The target is a homolog of the phage protein MTPG_00003.

Target sequence: MAAFSDYLESGILEHTLRGTTLPTPSSIYVALFTSDPTDADTGDEVTDSAYVRQDAAKGDSISSGWTSPTDSGDGKVSSNAKVIQFPPIADGSVTVTHYALYDAQSGGNMLYHGEFTVAKTLEINDVLSVDIGGIQVILR

Starting sequence of the 85-residue minibinder: NYQKMVRDDKKDSDYATLVLQIKLKNGELKKDLEKYLEDYKKDNKGKDESDFFKMYPYPGSDGSEKAVIVLRIKKSELDKVLKSA

Predicted starting complex, target first:
């Protein structure tokens, strides 16, 4: 289950209650973490030499990377519509426990964060891939 | 056409690490990027190559040939290298 970042919580309230524009990202970038990112973007993002955040849309329009929201219990869900493949690990053992969704490939604002169901320990040359539907953003 | 990350160098604020994910064509870099990298390596002559340049080719899940190139580079050079990519 994904959680809002502090940035997005403030942005939604400013937008919906105070008339401020909430910028539309050019795309959504999936980041990997070895610790809890927290709502304040204070976790440990992967630092392997070959690591690059992945554009969920793979260069196409932002909406092509995510399903249109549908019902999920008493909430709504959107999930990744394309496989997300990260480069093979170059440096050594990395244990990935969490993900976060950013509005930029480097830096930027974290929008959502969540925990993978099963932590993945990756050795040199191992590839982390997220199958279609593997990241589900559920809002209630 | 490419994806990238930039990480600040912890010791020298004028430098960054550029991690550049690209597609290869027939196992080769785009010519403008190849030329930039030849010049870049000449500018770093006398250093251990692994300290300033690494390349990791790998197969993409879409059947493409991909590579990640890692450069330790002055921030002032970022626009130049990205333009060649």
């Amino acid at each position: 289950m994904a959680a809002f970042s502090d940035y997005l919580e403030s942005g939604i309230l400013e937008h919906t209650l105070r008339g401020t524009t909430l910028p539309t990202p050019s795309s959504i970038y999936v980041a990997l973490f070895t610790s809890d990112p927290t709502d304040a973007d204070t976790g440990d993002e992967v630092t392997d030499s070959a690591y690059v955040r992945q554009d969920a849309a793979k260069g196409d329009s932002i909406s092509s990377g995510w399903t249109s929201p549908t019902d999920s219990g008493d909430g709504k869900v959107s999930s990744n519509a394309k496989v997300i493949q990260f480069p093979p690990i170059a440096d050594g053992s990395v244990t990935v426990t969490h993900y976060a969704l950013y509005d930029a490939q480097s830096g930027g604002n974290m929008l959502y964060h969540g925990e993978f169901t099963v932590a993945k320990t990756l050795e040199i040359n191992d590839v982390l891939s997220v199958d279609i539907g593997g990241i589900q953003v559920i809002l209630r | 056409n490419y994806q990238k990350m930039v990480r600040d160098d912890k010791k020298d604020s004028d430098y960054a690490t550029l991690v550049l994910q690209i597609k290869l064509k027939n196992g080769e870099l785009k010519k403008d990027l190849e030329k930039y990298l030849e010049d870049y390596k000449k500018d770093n002559k006398g250093k251990d190559e692994s300290d300033f340049f690494k390349m990791y080719p790998y197969p993409g899940s879409d059947g493409s040939e991909k590579a990640v190139i890692v450069l330790r580079i002055k921030k002032s050079e970022l626009d130049k290298v990205l333009k060649s990519a």

The site consists mostly of target loops, including Glu45 to Asp55, Pro87 to Asp91, and Gln105 and Ser106, along with a strand bearing Gln85. All structures and outcomes here are computed, and none has been checked by experiment. Each design mutates the current lead, the best binder up to that point.

## Design 1

True or false: Arg7 to Pro changes predicted binding very little?

Prediction: False; binding deteriorates sharply. Arg7, in the binder's first strand, hydrogen-bonds to the backbone of target Asp48 and Tyr51. The variant cannot be placed reliably, perhaps because proline forfeits those bonds and suits strands poorly.

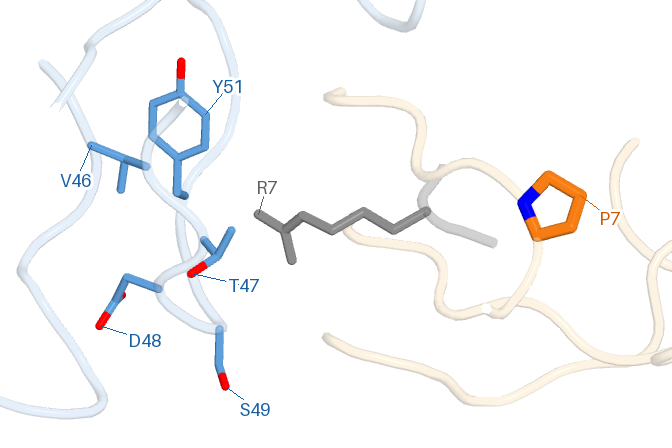
Arg7 (gray) to Pro (orange), overlaid on the earlier pose, with target Asp48 and Tyr51 in blue. These views use one predicted model apiece and draw its polar contacts as dashes; the discussion ignores those that don't recur across predictions.

## Design 2

Does Gln3 to His weaken or strengthen the modelled grip?

Prediction: It weakens it. Gln3, in the first strand, hydrogen-bonds to target Gln105 and the Asp55 backbone. Histidine still rests against Gln105 but makes neither bond, suggesting that its ring cannot replace the flexible amide.

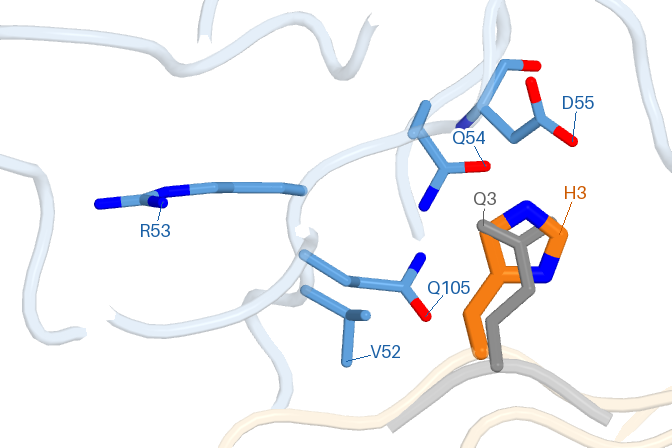
Gln3 to His beside target Asp55 and Gln105.

## Design 3

Is Lys4 to Asn with Val19 to Ala a gain or a loss for predicted binding?

Prediction: Seemingly a gain, and the pair is carried forward. First-strand position 4 loses a backbone hydrogen bond to target Gln105, while second-strand position 19 now only grazes target Ala50 and Val52. These contacts do not explain the gain, and neither mutation can be credited alone.

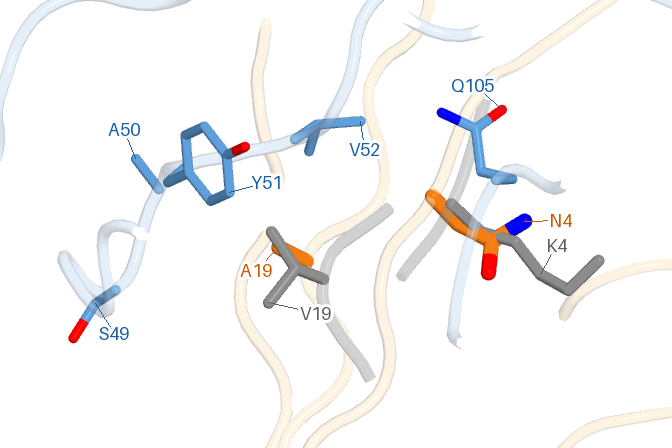
Lys4 to Asn and Val19 to Ala, with target Ala50, Val52 and Gln105.

## Design 4

Is Phe52 to Tyr favourable for computed binding?

Prediction: Yes, and it joins the current lead. Neither ring in this binder loop touches the target consistently. Binder Gln3 gains a hydrogen bond to target Gln54, so the benefit may be indirect.

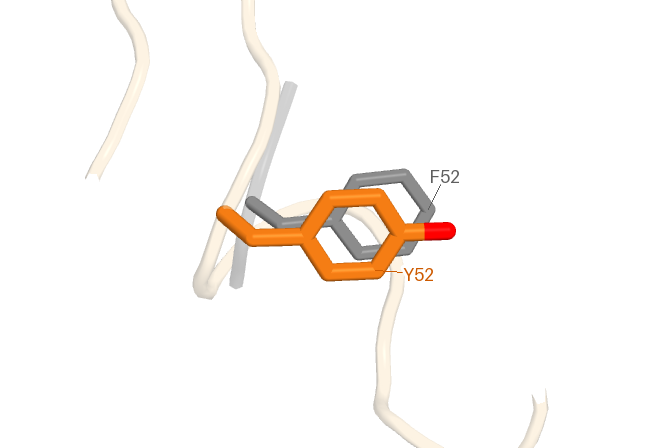
Phe52 to Tyr, with no target residue near enough to draw.

## Design 5

Should Val70 to Tyr be a priority when choosing binders to make?

Prediction: No; expected binding falls steeply. Val70, in the fourth strand, lies against target Ser49. With tyrosine no dependable pose emerges, possibly because the ring crowds that loop.

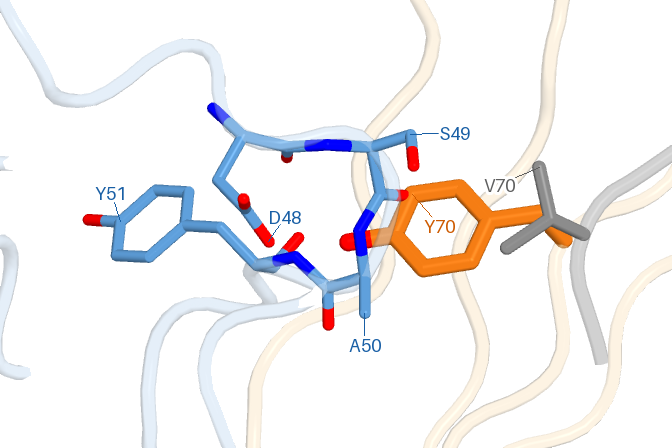
Val70 to Tyr, overlaid on the earlier pose near target Ser49 and Ala50.

## Design 6

Does Gln21 to Asp make the binder stick better in the model?

Prediction: No, much worse. From the second strand, Gln21 touches target Val52 and hydrogen-bonds to Gln54. Aspartate keeps neither contact, plausibly because it is shorter, charged and lacks the amide donor.

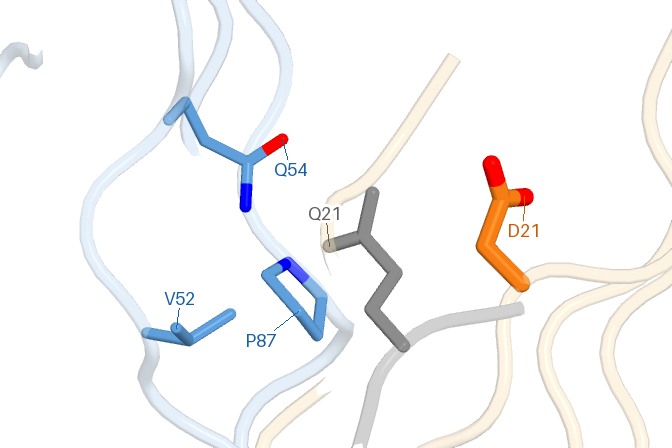
Gln21 to Asp beside target Val52 and Gln54.

## Design 7

True or false: Pro59 to Val with Ser61 to Tyr hardly alters predicted binding?

Prediction: False; it deteriorates greatly. Third-strand Pro59 and loop residue Ser61 both use their backbones to hydrogen-bond with target Gln85. In the variant the binder shifts, those bonds disappear, and Tyr61 meets target Asp131, Ile132 and Gly133. Either mutation, or both, could be responsible.

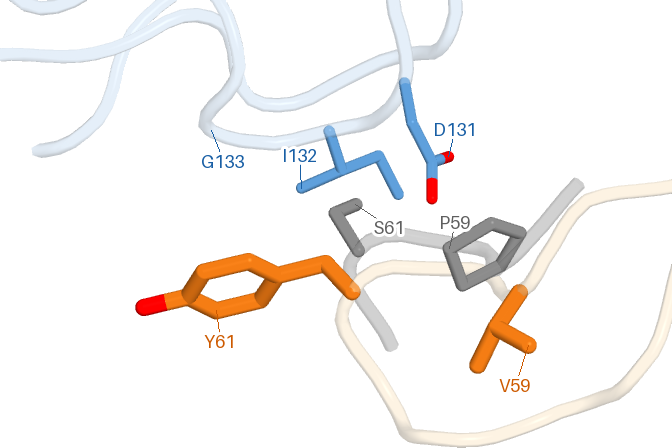
Pro59 to Val and Ser61 to Tyr near target Asp131 to Gly133, with the old binder overlaid on the new pose.

## Design 8

Does Asn4 to Phe loosen or tighten the computed grip?

Prediction: Neither, so Asn4 stays. In this comparison both residues make a backbone hydrogen bond to target Gln105. The ring adds contact with Gln105 but brings no net benefit.

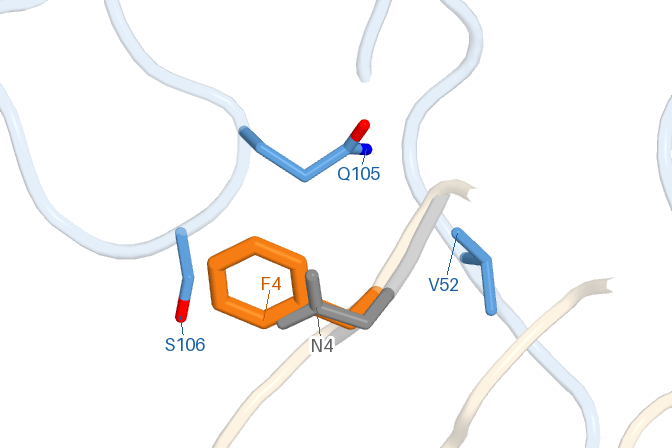
Asn4 to Phe beside target Gln105 and Ser106.

## Design 9

Is Ser61 to Ala a gain or a loss for modelled binding?

Prediction: Seemingly a wash, and Ser61 stays. Alanine preserves both the backbone hydrogen bond and the packing with target Gln85, suggesting that the hydroxyl is dispensable.

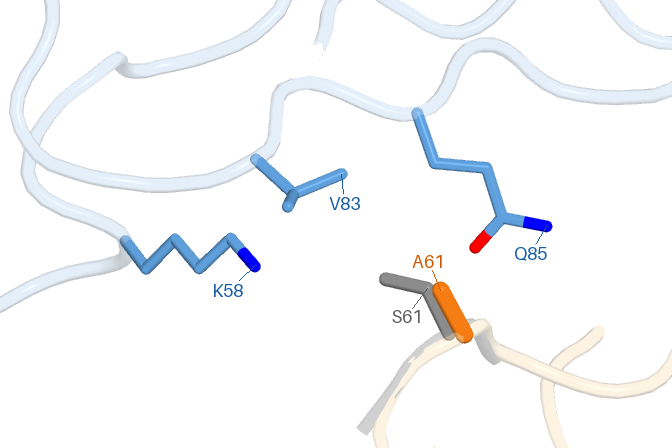
Ser61 to Ala beside target Val83 and Gln85.

## Design 10

Is Gln21 to Trp a favourable change for predicted binding?

Prediction: No, highly unfavourable. The hydrogen bond to target Gln54 is lost and the binder docks differently, with tryptophan against target Gln85 and Val127. As with aspartate, the amide's reach and bonding appear hard to replace.

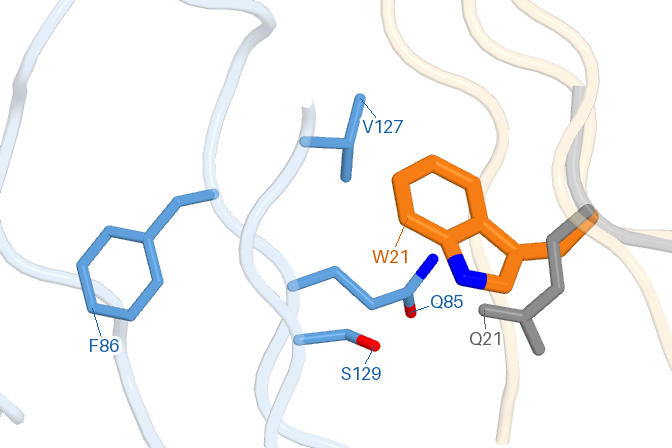
Gln21 to Trp near target Gln85 and Val127, with the old binder overlaid on the new pose.

## Design 11

Does Val70 to Asn deserve priority for making?

Prediction: No; computed binding falls. Asparagine keeps valine's contact with target Ser49 and adds a hydrogen bond to its backbone. However, binder Gln3 and Pro59 lose their bonds to target Gln54 and Gln85, respectively, which may outweigh the new contacts.

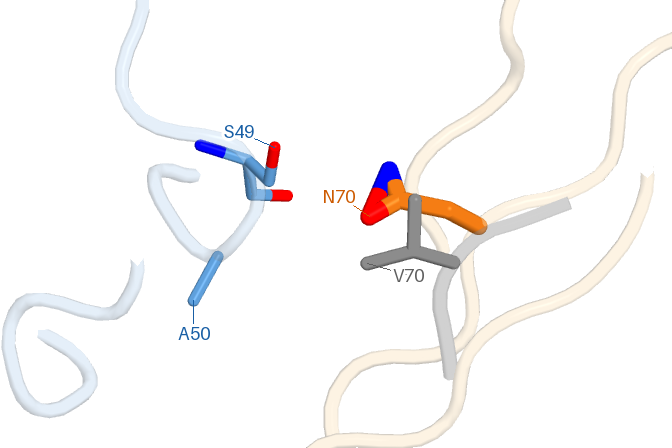
Val70 to Asn beside target Ser49 and Ala50.

## Design 12

Is Arg7 to Gln expected to make the binder stick better?

Prediction: No, far worse. Here Arg7 lies along target Thr47 and hydrogen-bonds to the Val46 backbone, whereas the variant finds no convincing placement. Glutamine can donate hydrogen bonds too, so arginine's length or charge probably matters.

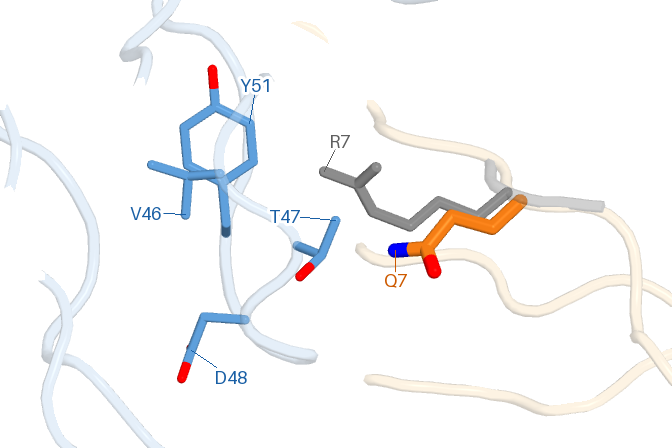
Arg7 to Gln, overlaid on the earlier pose near target Val46 and Thr47.

## Design 13

True or false: Tyr56 to Ile leaves predicted binding nearly unchanged?

Prediction: False; it improves, and this becomes the current lead. Third-strand Tyr56 contacts target Ala50 and Ala90, while isoleucine contacts Pro88 and Ala90. Binder Tyr58 also gains contact with target Gln85, and binder Ser61 with target Val83. The compact hydrophobic side chain may seat this edge better.

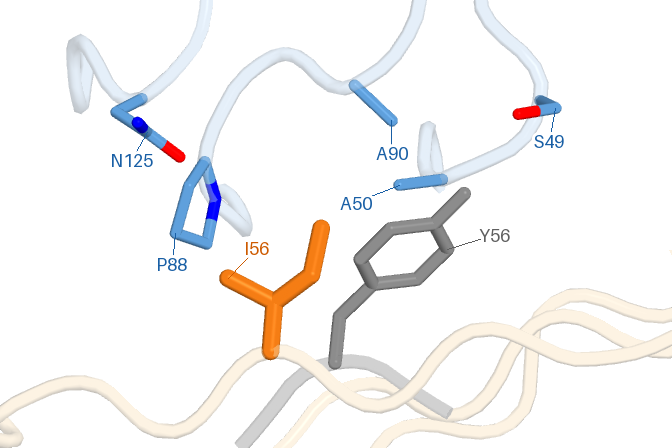
Tyr56 to Ile among target Ala50, Pro88 and Ala90.

## Design 14

Does Tyr58 to Arg weaken or strengthen the modelled hold?

Prediction: It weakens it severely. Tyr58, in the third strand, covers target Gln85, Pro87 and Pro88, and arginine leaves the pose uncertain. Aromatic rings stack well on prolines, which a flexible, charged chain may not reproduce.

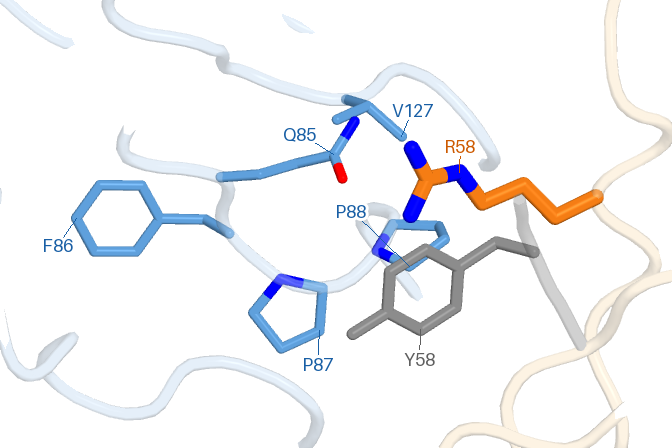
Tyr58 to Arg, overlaid on the earlier pose near target Pro87 and Pro88.

## Design 15

Is Tyr58 to Trp a gain or a loss for computed binding?

Prediction: Seemingly a large loss. Tyrosine's fit over the target prolines again gives way to an unreliable pose. Being aromatic is apparently insufficient; ring size or the hydroxyl may also count.

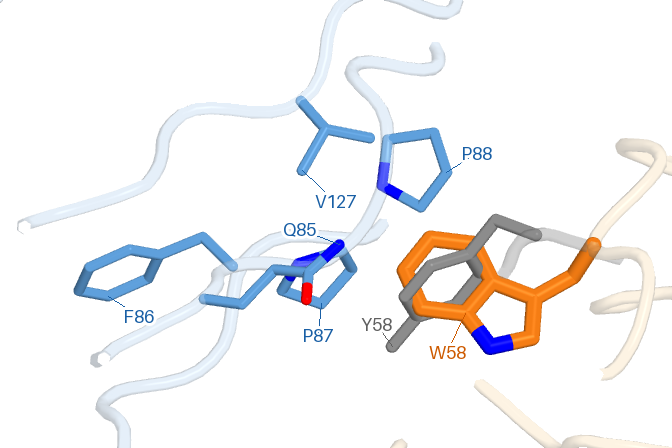
Tyr58 to Trp, overlaid on the earlier pose near target Gln85, Pro87 and Pro88.

## Design 16

Is Gly60 to Ser favourable for modelled binding?

Prediction: No, strongly unfavourable. Either residue at this third-strand position only brushes target Gln85, and mixed changes elsewhere offer no clear explanation. Glycine may permit a backbone shape that its neighbours need.

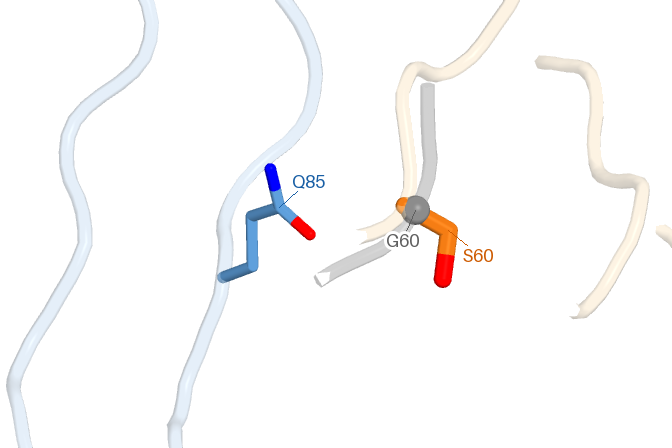
Gly60 to Ser beside target Gln85.

## Design 17

Should Arg7 to Val be prioritized?

Prediction: No; predicted binding drops sharply. Arg7 rests on target Thr47 and Tyr51 and hydrogen-bonds to the Asp48 and Tyr51 backbone, while valine makes no lasting contact. Valine suits strands, so losing arginine's side chain is the likeliest common cause across all three replacements.

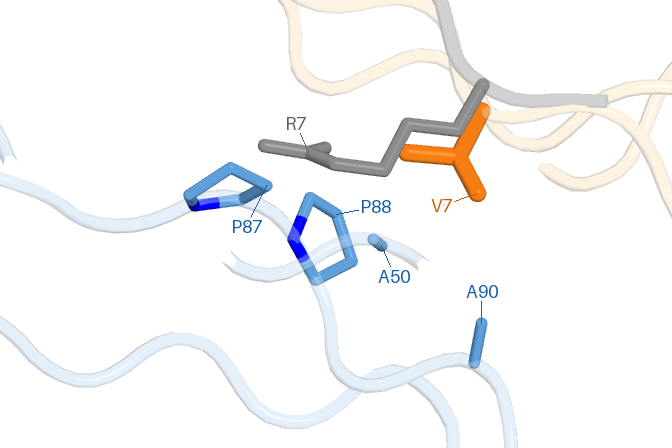
Arg7 to Val, with target Ala50, Pro87, Pro88 and Ala90 and the old binder overlaid on the new pose.

## What the target wants

The best binder is Design 13, predicted to bind far better than the start. It carries Lys4 to Asn, Val19 to Ala, Phe52 to Tyr and Tyr56 to Ile.

Final sequence: NYQNMVRDDKKDSDYATLALQIKLKNGELKKDLEKYLEDYKKDNKGKDESDYFKMIPYPGSDGSEKAVIVLRIKKSELDKVLKSA

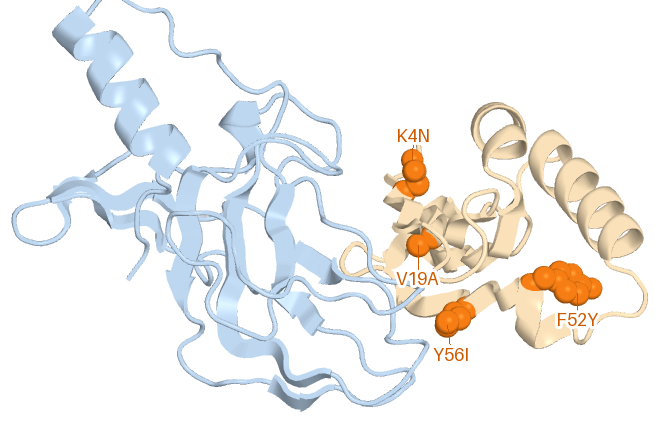
The final complex, with the target pale blue, the binder pale orange and the mutated side chains as orange spheres.

The predictions favor long hydrogen-bonding side chains facing the target's loops. Binder Arg7 reaches the backbone of target Asp48 and Tyr51, binder Gln21 reaches target Gln54, and binder Gln3 links target Gln54, Asp55 and Gln105.

They also favor closely sized packing residues: binder Tyr58 over target Pro87 and Pro88, Ile56 against target Pro88 and Ala90, and Val70 against target Ser49 and Ala50. Binder Pro59 and Ser61 hold target Gln85 through their backbones, with glycine preferred to serine between them. Binder Met5 and Val68 add packing and Lys54 forms a salt bridge with target Asp91, though none of these three is tested.

Binder position 4 tolerates phenylalanine, and position 61 alanine. The predictions argue against shortening Arg7, replacing the glutamines at 3 or 21, enlarging the side chains at 58, 60 or 70, and placing arginine at 58 or asparagine at 70.